An arginine at the end of a helix juts from the binding site on the target, a MarR family transcriptional regulator from Serinibacter arcticus. The binder is a 70-residue minibinder. All structures and binding outcomes here come from calculation rather than experiment.

Target: MSDVADLAARGAWKQTESLTLLREVMGLESGVRAHLASATGLSETEVQALEHLSRRPIGPAEIARLLDVSTAASTGIVDRLEAKGHVERRPHGRDRRRTEVVLTDSARREVVSHLGAMFRSIAEVDASLTEEERVVVVRFLRGAITAAEAAS

Starting binder: SIEESPESLKESLRIIDEAIEKDPGASEEEAEALRSLFREVGRKSPLLAFIITSLAASGISVSTILDIFA

A model of the two together, with the target as the first chain:
């Protein structure tokens, strides 16, 4: 990352569209989260909360810690998610004074509906490639994968 | 790893096991492959845990999930 800025300053690195798009694809996990956030009308931090809640119920204090946000921000996140029906608050099973937050089936259905459309759209783009175009795409992606593996 | 406790993955694994039971086309080998995939990936990535369990809970076949993620 730092070396790219130095190369760009000296004109040794061209900021081509293919390199820009490759960088975006290489951040795929964050790109999927951004897509889900946009499609569902949630912030990325709110989607991250749903990700953690998909594993197990957790309380607002633990949500704040996992997301590295304030307790007030965590409460606001849970309020918005609850208002959309994506989570529910319930008493903690071992301490009824504490609250835990639980993911709903609505949240899971939302995820599947938006990801299904995205994967179908990607598959259609791939299917639209001619054989010649596919050879070029494969060569470029293989080169990028090889370079990424060497750097790690 | 903070994701090794039984509580951290317990409800997720129930969803995976229920999906396997409801999928008549899943072989024992595919069922174990999905469990192994989820234990490895679900522990390290909350996003992938969210996606995989959401697909499983929605009735997407075990073989389809494996095709996408394995």
């Amino acid at each position: 990352m730092s070396d790219v800025a130095d190369l760009a300053a000296r004109g040794a690195w061209k900021q081509t569209e293919s390199l820009t798009l490759l960088r975006e694809v290489m951040g795929l996990e964050s790109g999927v989260r951004a897509h889900l956030a946009s499609a569902t009308g949630l912030s990325e931090t709110e989607v991250q909360a749903l990700e953690h809640l998909s594993r197990r119920p957790i309380g607002p204090a633990e949500i704040a810690r996992l997301l590295d946000v304030s307790t007030a921000a965590s409460t606001g996140i849970v309020d918005r998610l609850e208002a959309k029906g994506h989570v529910e608050r319930r008493p903690h099973g071992r301490d009824r004074r504490r609250t835990e937050v639980v993911l709903t089936d609505s949240a899971r259905r939302e995820v599947v509906s938006h990801l299904g459309a995205m994967f179908r759209s990607i598959a259609e783009v791939d299917a639209s490639l001619t054989e010649e175009e596919r050879v070029v795409v494969v060569r470029f992606l293989r080169g990028a994968i090889t370079a990424a593996e060497a750097a790690s | 790893s903070i994701e090794e406790s039984p509580e951290s993955l317990k409800e997720s694994l129930r969803i995976i096991d229920e999906a396997i039971e409801k999928d008549p086309g899943a072989s024992e080998e595919e069922a174990e492959a999905l469990r192994s995939l989820f234990r490895e990936v679900g522990r390290k990535s909350p996003l992938l845990a969210f996606i995989i369990t959401s697909l499983a809970a929605s009735g997407i076949s075990v073989s389809t999930i494996l095709d996408i993620f394995a």

The binder's first helix initially lies by target Ser54, Arg55 and Pro57, while its third runs from target Glu51 toward Val112 and Leu115. Each design edits the baseline, the best binder so far, and replaces it only if computed to be better.

## Design 1

Problem: What follows from changing isoleucine 51 to valine and serine 58 to glutamate?

Solution: The calculation shows no real preference, so the baseline stays. In the binder's third helix, Val51 trades target Leu115 for Val111 and Phe119, remaining among hydrophobic neighbors. Glu58 reaches target Arg108 and Arg109 but also approaches the like-charged Asp105, so gains and costs may cancel.

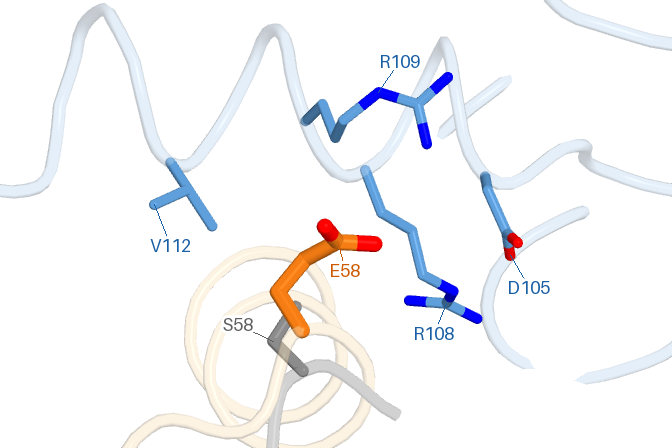
Serine 58 to glutamate by target Asp105, Arg108, Arg109 and Val112, with old side chains gray, new ones orange and target residues blue. The close-ups each come from a single predicted structure, whose polar contacts are dashed; only those that persist from model to model count as bonds in the text.

## Design 2

Problem: How do leucine 9 to lysine and serine 45 to tryptophan fare?

Solution: They are expected to hurt, and no reliable pose emerges. Lysine puts positive charge where leucine grazed target Arg55, while tryptophan replaces a small loop residue hydrogen-bonded to target Glu29. Either could be responsible.

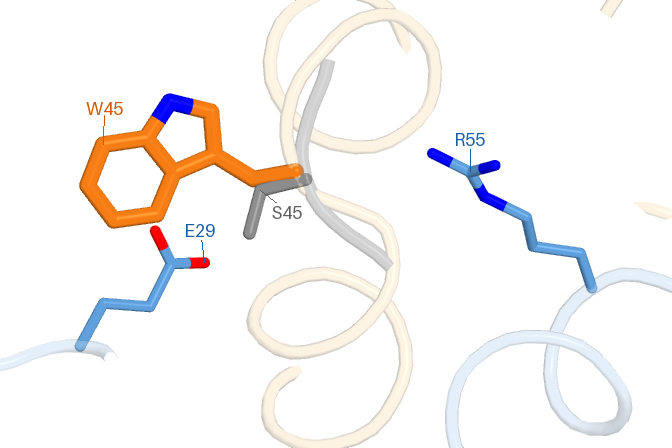
Serine 45 to tryptophan, overlaid on the baseline pose, with target Glu29 and Arg55.

## Design 3

Problem: What about serine 8 to glutamate with isoleucine 15 to valine?

Solution: This design is superior by the score and becomes the baseline. Binder Ser8 only brushed target Arg55, whereas Glu8 forms a salt bridge with it, and the first helix gains backbone hydrogen bonds nearby. Val15, like isoleucine, hardly reaches target Arg108, making charge pairing the likelier explanation.

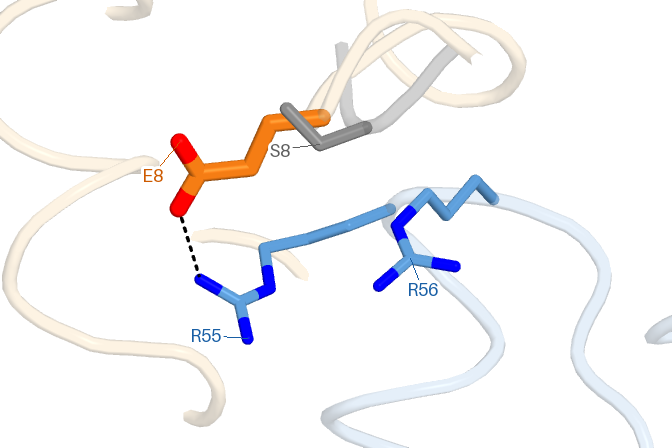
Serine 8 to glutamate beside target Arg55 and Arg56.

## Design 4

Problem: Suppose we change leucine 47 to glutamate and isoleucine 51 to glutamine?

Solution: The calculation strongly disfavors this and cannot place the binder confidently. Binder Leu47 lay against target Glu29, Val32 and Glu51, and Ile51 against Leu115 and Phe119. Polar replacements probably spoil hydrophobic packing, with Glu47 also facing two acids.

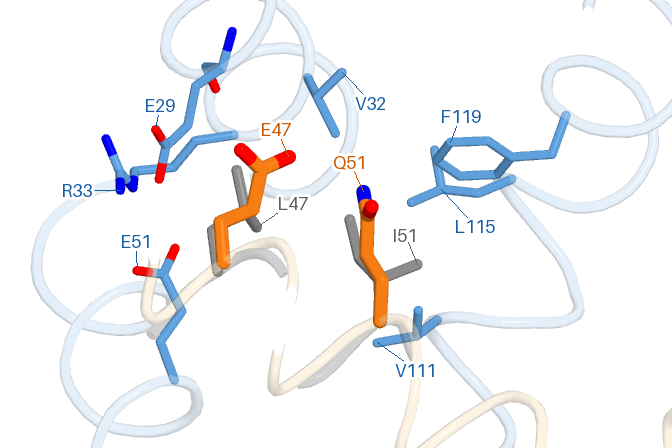
Leucine 47 to glutamate and isoleucine 51 to glutamine, overlaid on the baseline pose, near target Glu29, Val32, Glu51, Leu115 and Phe119.

## Design 5

Problem: What is the effect of isoleucine 2 to glutamate plus threonine 53 to serine?

Solution: A weaker binder is expected. Binder position 2 has no lasting target contact either way, and Ser53 keeps threonine's hydrogen bond to target Arg108. Several first-helix contacts with target Ser54 and Arg55 disappear, perhaps outweighing a new salt bridge from binder Glu4.

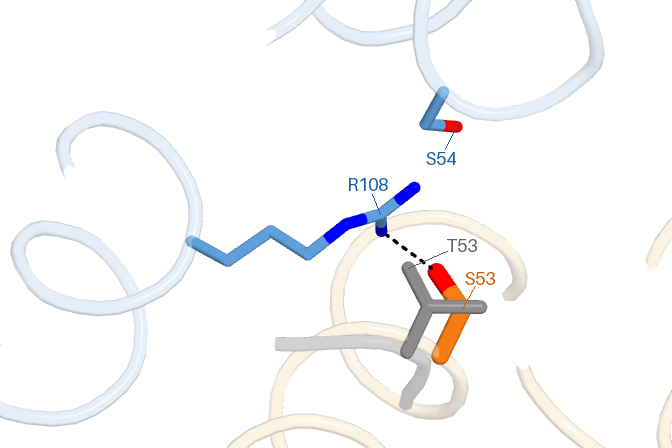
Threonine 53 to serine with target Ser54 and Arg108.

## Design 6

Problem: How does the binder respond to proline 46 to tryptophan and leucine 47 to lysine?

Solution: The pair is computed to be unfavorable, leaving the pose uncertain. Binder Pro46 rested on target Glu51, His52 and Arg55. Tryptophan may fit poorly there, or the charged lysine may be a poor substitute for leucine against target Val32.

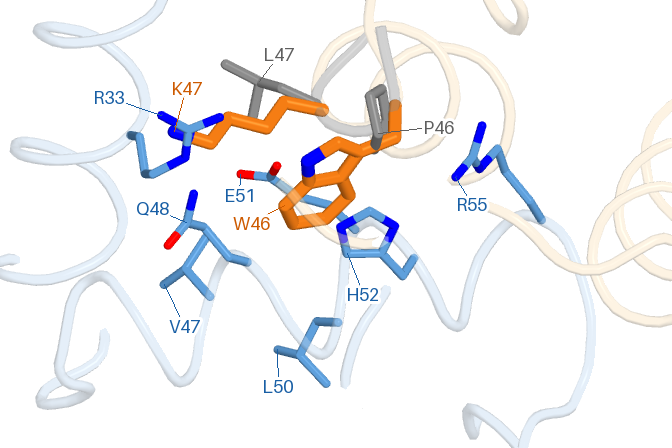
Proline 46 to tryptophan and leucine 47 to lysine, overlaid on the baseline pose, near target Arg33, Glu51, His52 and Arg55.

## Design 7

Problem: What comes of glutamate 8 to methionine and isoleucine 51 to proline?

Solution: The result is far inferior by the score, with no dependable pose. Methionine cannot keep the salt bridge to target Arg55. Proline, lacking a backbone NH, probably distorts the third helix where it meets target Leu115 and Phe119.

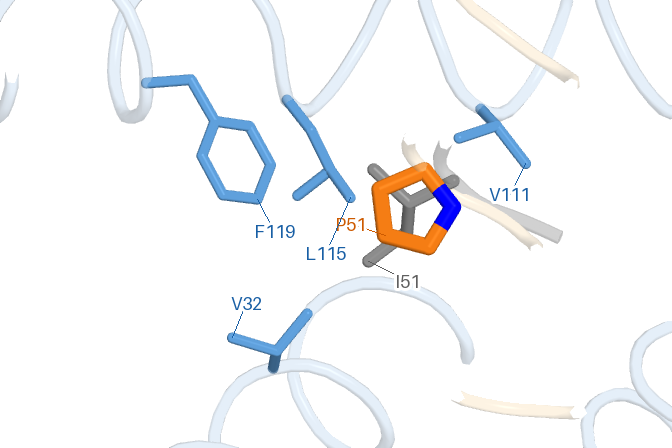
Isoleucine 51 to proline, overlaid on the baseline pose, with target Val32, Val111, Leu115 and Phe119.

## Design 8

Problem: Where do glutamate 8 to threonine and leucine 9 to lysine lead?

Solution: They are disfavored by the calculation, which finds no convincing placement. Both original residues contacted target Arg55. Removing an acid and adding a base plausibly makes the first helix less suited to that arginine.

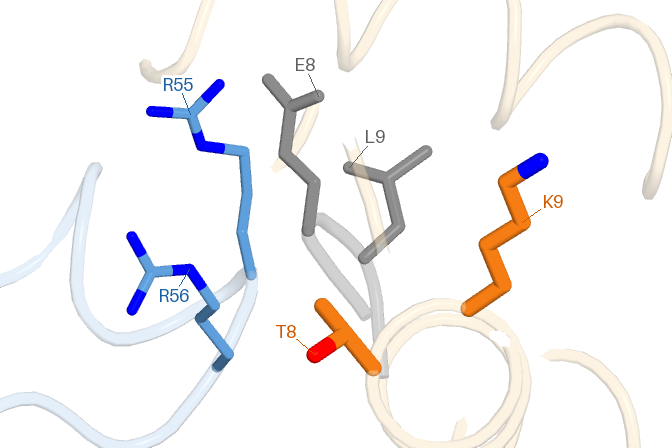
Glutamate 8 to threonine and leucine 9 to lysine, overlaid on the baseline pose, by target Arg55 and Arg56.

## Design 9

Problem: What happens with serine 54 to aspartate and phenylalanine 69 to leucine?

Solution: A much weaker binder is expected, and its position is unresolved. Binder Ser54 sat against target Arg108 and Val111, where aspartate may be costly to bury despite the positive neighbor. In the fourth helix, leucine removes an aromatic partner for target Phe119.

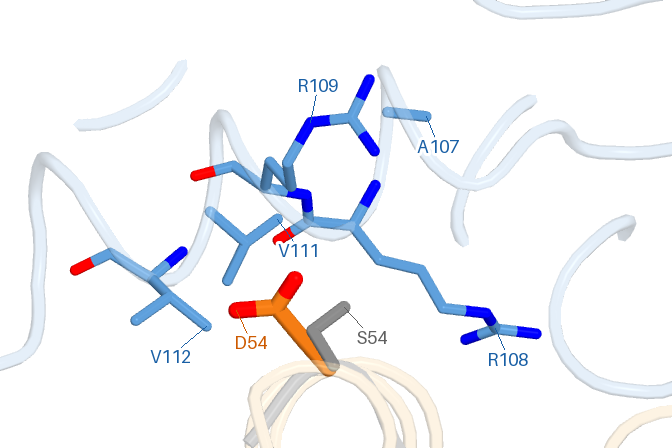
Serine 54 to aspartate, overlaid on the baseline pose, near target Arg108, Val111 and Val112.

## Design 10

Problem: How do glutamate 8 to histidine and valine 15 to arginine compare with the baseline?

Solution: They are inferior by the score, without a trustworthy pose. Histidine gives up the negative charge paired with target Arg55, and binder Arg15 may be repelled by target Arg108, which valine just skimmed.

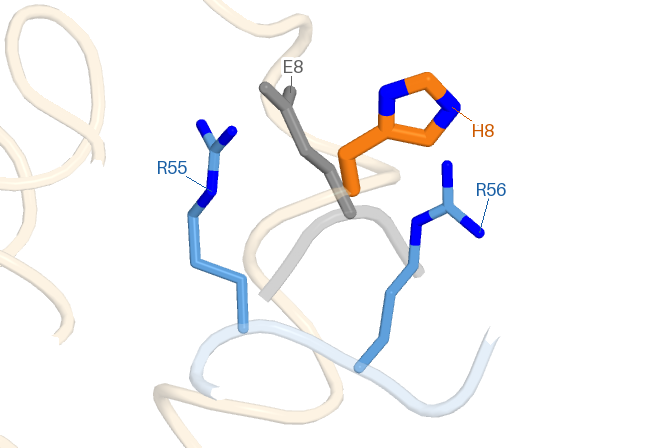
Glutamate 8 to histidine beside target Arg55 and Arg56.

## Design 11

Problem: What if the edits are alanine 49 to lysine and serine 54 to alanine?

Solution: They are expected to hurt greatly, and the docking is uncertain. Binder Ala49 touched target Arg55, so lysine could bring crowding and repulsion. Ala54 removes a hydroxyl beside target Arg108. Their separate costs are unknown.

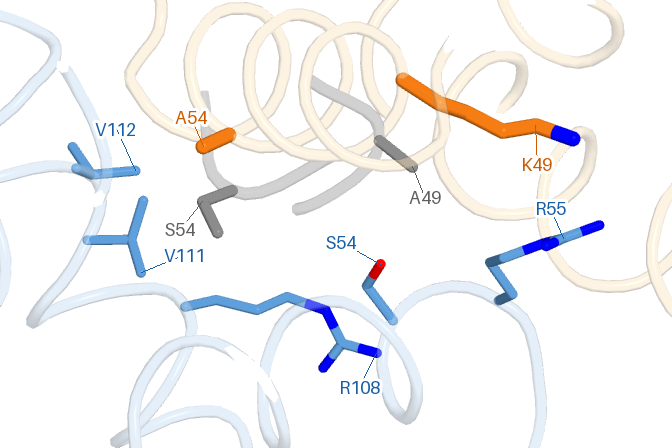
Serine 54 to alanine and alanine 49 to lysine near target Arg55, Arg108 and Val111.

## Design 12

Problem: What results from proline 46 to arginine with serine 58 to glutamate?

Solution: The calculation favors this pair, which is carried forward. Binder Arg46 keeps proline's packing on target Glu51 and His52 and adds a hydrogen bond to His52, despite the like-charged Arg55 nearby. Glu58 retains target Val112 and reaches Arg109. Binder Ser54 also gains a hydrogen bond to target Arg108. Neither edit can claim sole credit.

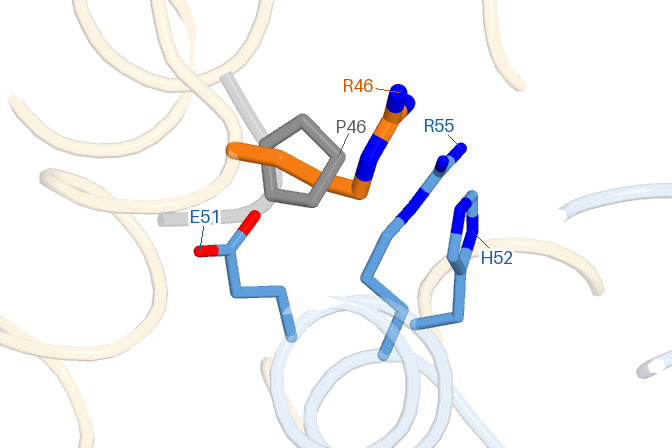
Proline 46 to arginine with target Glu51, His52 and Arg55.

## Design 13

Problem: What do lysine 10 to serine and glycine 42 to alanine do?

Solution: They are expected to help and join the baseline. Binder Ser10 preserves the backbone hydrogen bond to target Arg55 while shedding a positive charge, which may ease repulsion. In the second helix, Ala42 bonds to Arg55 through its backbone, where glycine had no persistent contact.

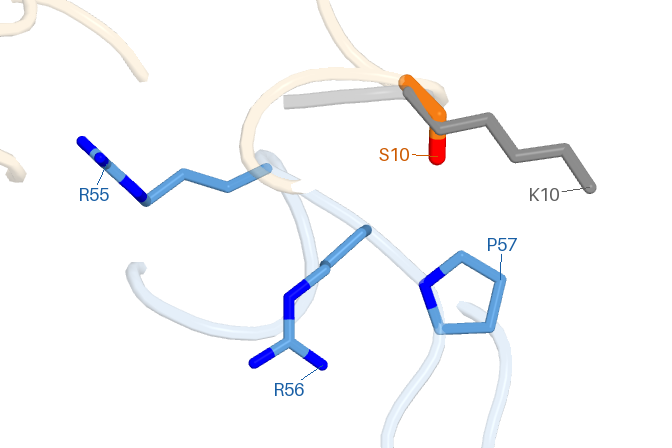
Lysine 10 to serine near target Arg55, Arg56 and Pro57.

## Design 14

Problem: How do glutamate 11 to aspartate and serine 45 to threonine turn out?

Solution: These conservative edits are computed to be unfavorable. Binder Asp11 keeps the salt bridge to target Arg108 but loses packing on target Ser54 and Arg56, probably through shorter reach. Thr45 still bonds to target Glu29, while binder Ser54 loses its hydrogen bond to Arg108.

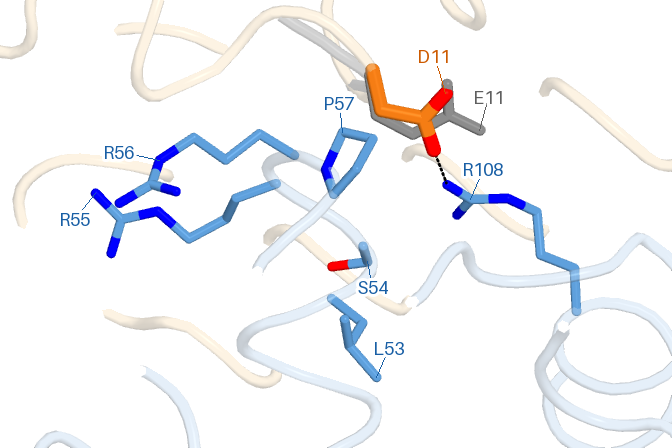
Glutamate 11 to aspartate among target Ser54, Arg55, Arg56 and Arg108.

## Design 15

Problem: What should we expect of leucine 9 to methionine and arginine 46 to histidine?

Solution: The score is essentially level, and the baseline stands. Binder Met9 touches target Arg55 more lightly. His46 forfeits arginine's salt bridge to target Glu51 and hydrogen bond to His52, but relief from repulsion by target Arg33 may compensate.

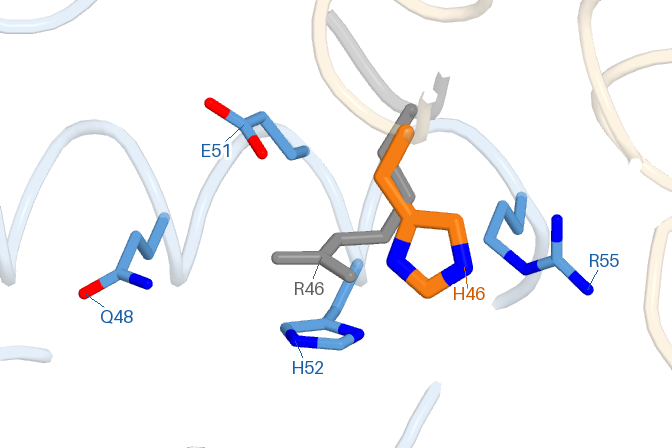
Arginine 46 to histidine with target Gln48, Glu51, His52 and Arg55.

## Design 16

Problem: What is the verdict on glutamate 4 to proline and serine 45 to glycine?

Solution: The calculation disfavors them. Binder Pro4 gains packing on target Arg55, but Gly45 lacks the hydroxyl that bonded to target Glu29. That loss, along with lost contacts from binder Leu9, Ser10 and Glu11, probably outweighs the gain.

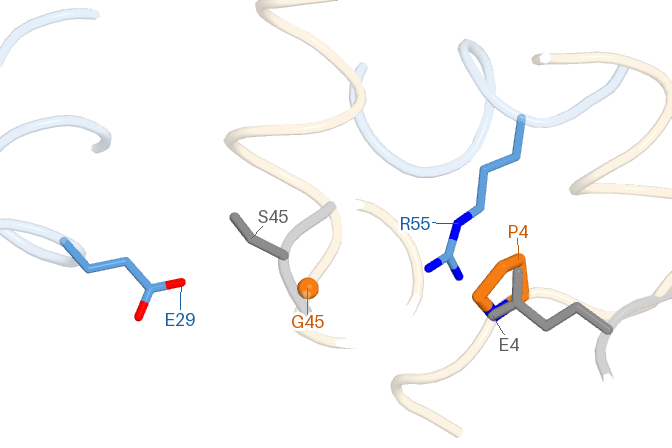
Serine 45 to glycine and glutamate 4 to proline near target Glu29 and Arg55.

## Design 17

Problem: How about serine 54 to alanine with glutamate 58 to phenylalanine?

Solution: This is computed to be highly unfavorable, and no credible pose is found. Alanine cannot supply the side-chain hydrogen bond to target Arg108, and phenylalanine swaps an acid for a bulky ring beside target Arg109. Both designs containing binder Ala54 fare very poorly, casting suspicion on it.

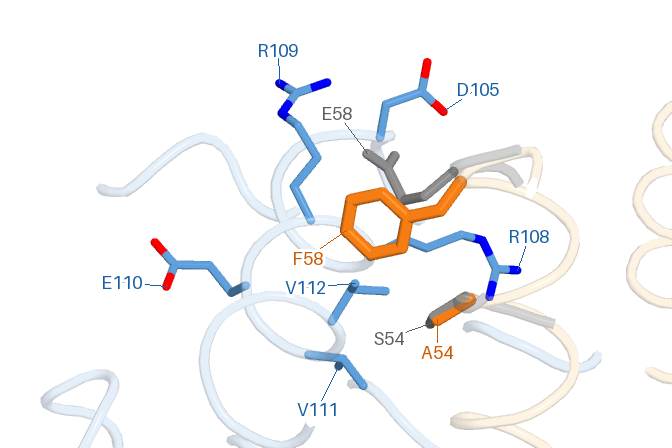
Glutamate 58 to phenylalanine and serine 54 to alanine, overlaid on the baseline pose, near target Arg108, Arg109, Val111 and Val112.

## Design 18

Problem: What follows glutamate 7 to tyrosine and glutamate 58 to alanine?

Solution: The design is expected to be a weaker binder. Its Tyr7 leans on target Arg56, which glutamate only grazed, but Ala58 keeps Val112 while losing Arg109. Binder Ser54's hydrogen bond to target Arg108 also vanishes. Removing two acids plausibly suits this arginine-rich surface poorly.

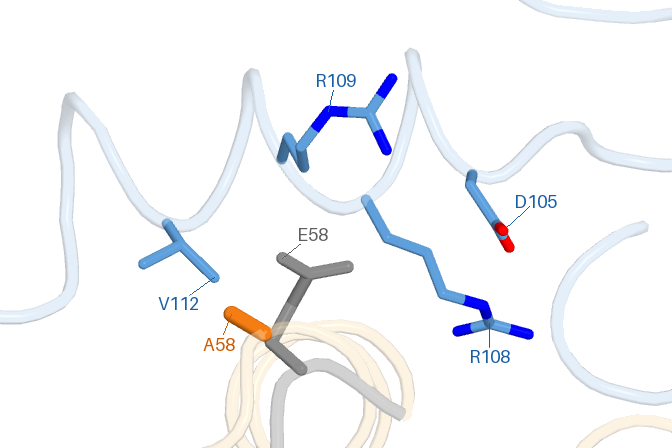
Glutamate 58 to alanine with target Asp105, Arg108, Arg109 and Val112.

## Design 19

Problem: How do arginine 39 to leucine and threonine 64 to glutamate perform?

Solution: They are favored by the calculation and are kept. Neither original residue held a steady target contact, nor does Leu39. In the fourth helix, Glu64 forms a salt bridge with target Arg120, the likeliest source of the gain, although binder Ala42 loses its bond to target Arg55.

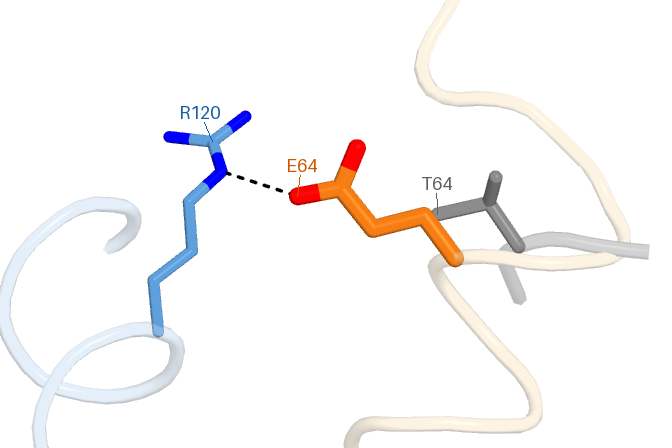
Threonine 64 to glutamate beside target Arg120.

## What the predictions favor

Design 19 is the best overall, far superior to the start by the score and with a confidently predicted interface. It carries Glu8, Ser10, Val15, Leu39, Ala42, Arg46, Glu58 and Glu64.

Final binder: SIEESPEELSESLRVIDEAIEKDPGASEEEAEALRSLFLEVARKSRLLAFIITSLAAEGISVSEILDIFA

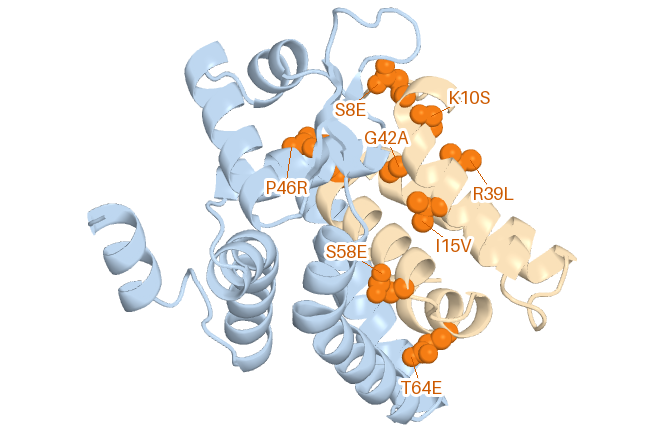
The final complex, with the target pale blue, the binder pale orange and side chains differing from the start as orange spheres.

The predictions favor a hydrophobic core bordered by acids. Binder Leu47, Leu48, Phe50, Ile51, Leu55, Ile68 and Phe69 together cover target Val32, Val111, Val112, Leu115 and Phe119. Glutamates at binder positions 4, 8, 11, 58 and 64 suit the surrounding target arginines, while the backbone of binder residues 10 to 12 grips target Ser54 and Arg55. Hydroxyls are preferred at binder Ser45, Thr53 and Ser54, and position 46 accepts arginine or histidine.

Since edits came in pairs, individual cautions are inferences. The predictions argue against charged or polar residues at binder positions 47 and 51, proline at 51, lysine at 9 or 49, shortening Glu11, removing the acids at 8 and 58, and replacing Ser45 or Ser54.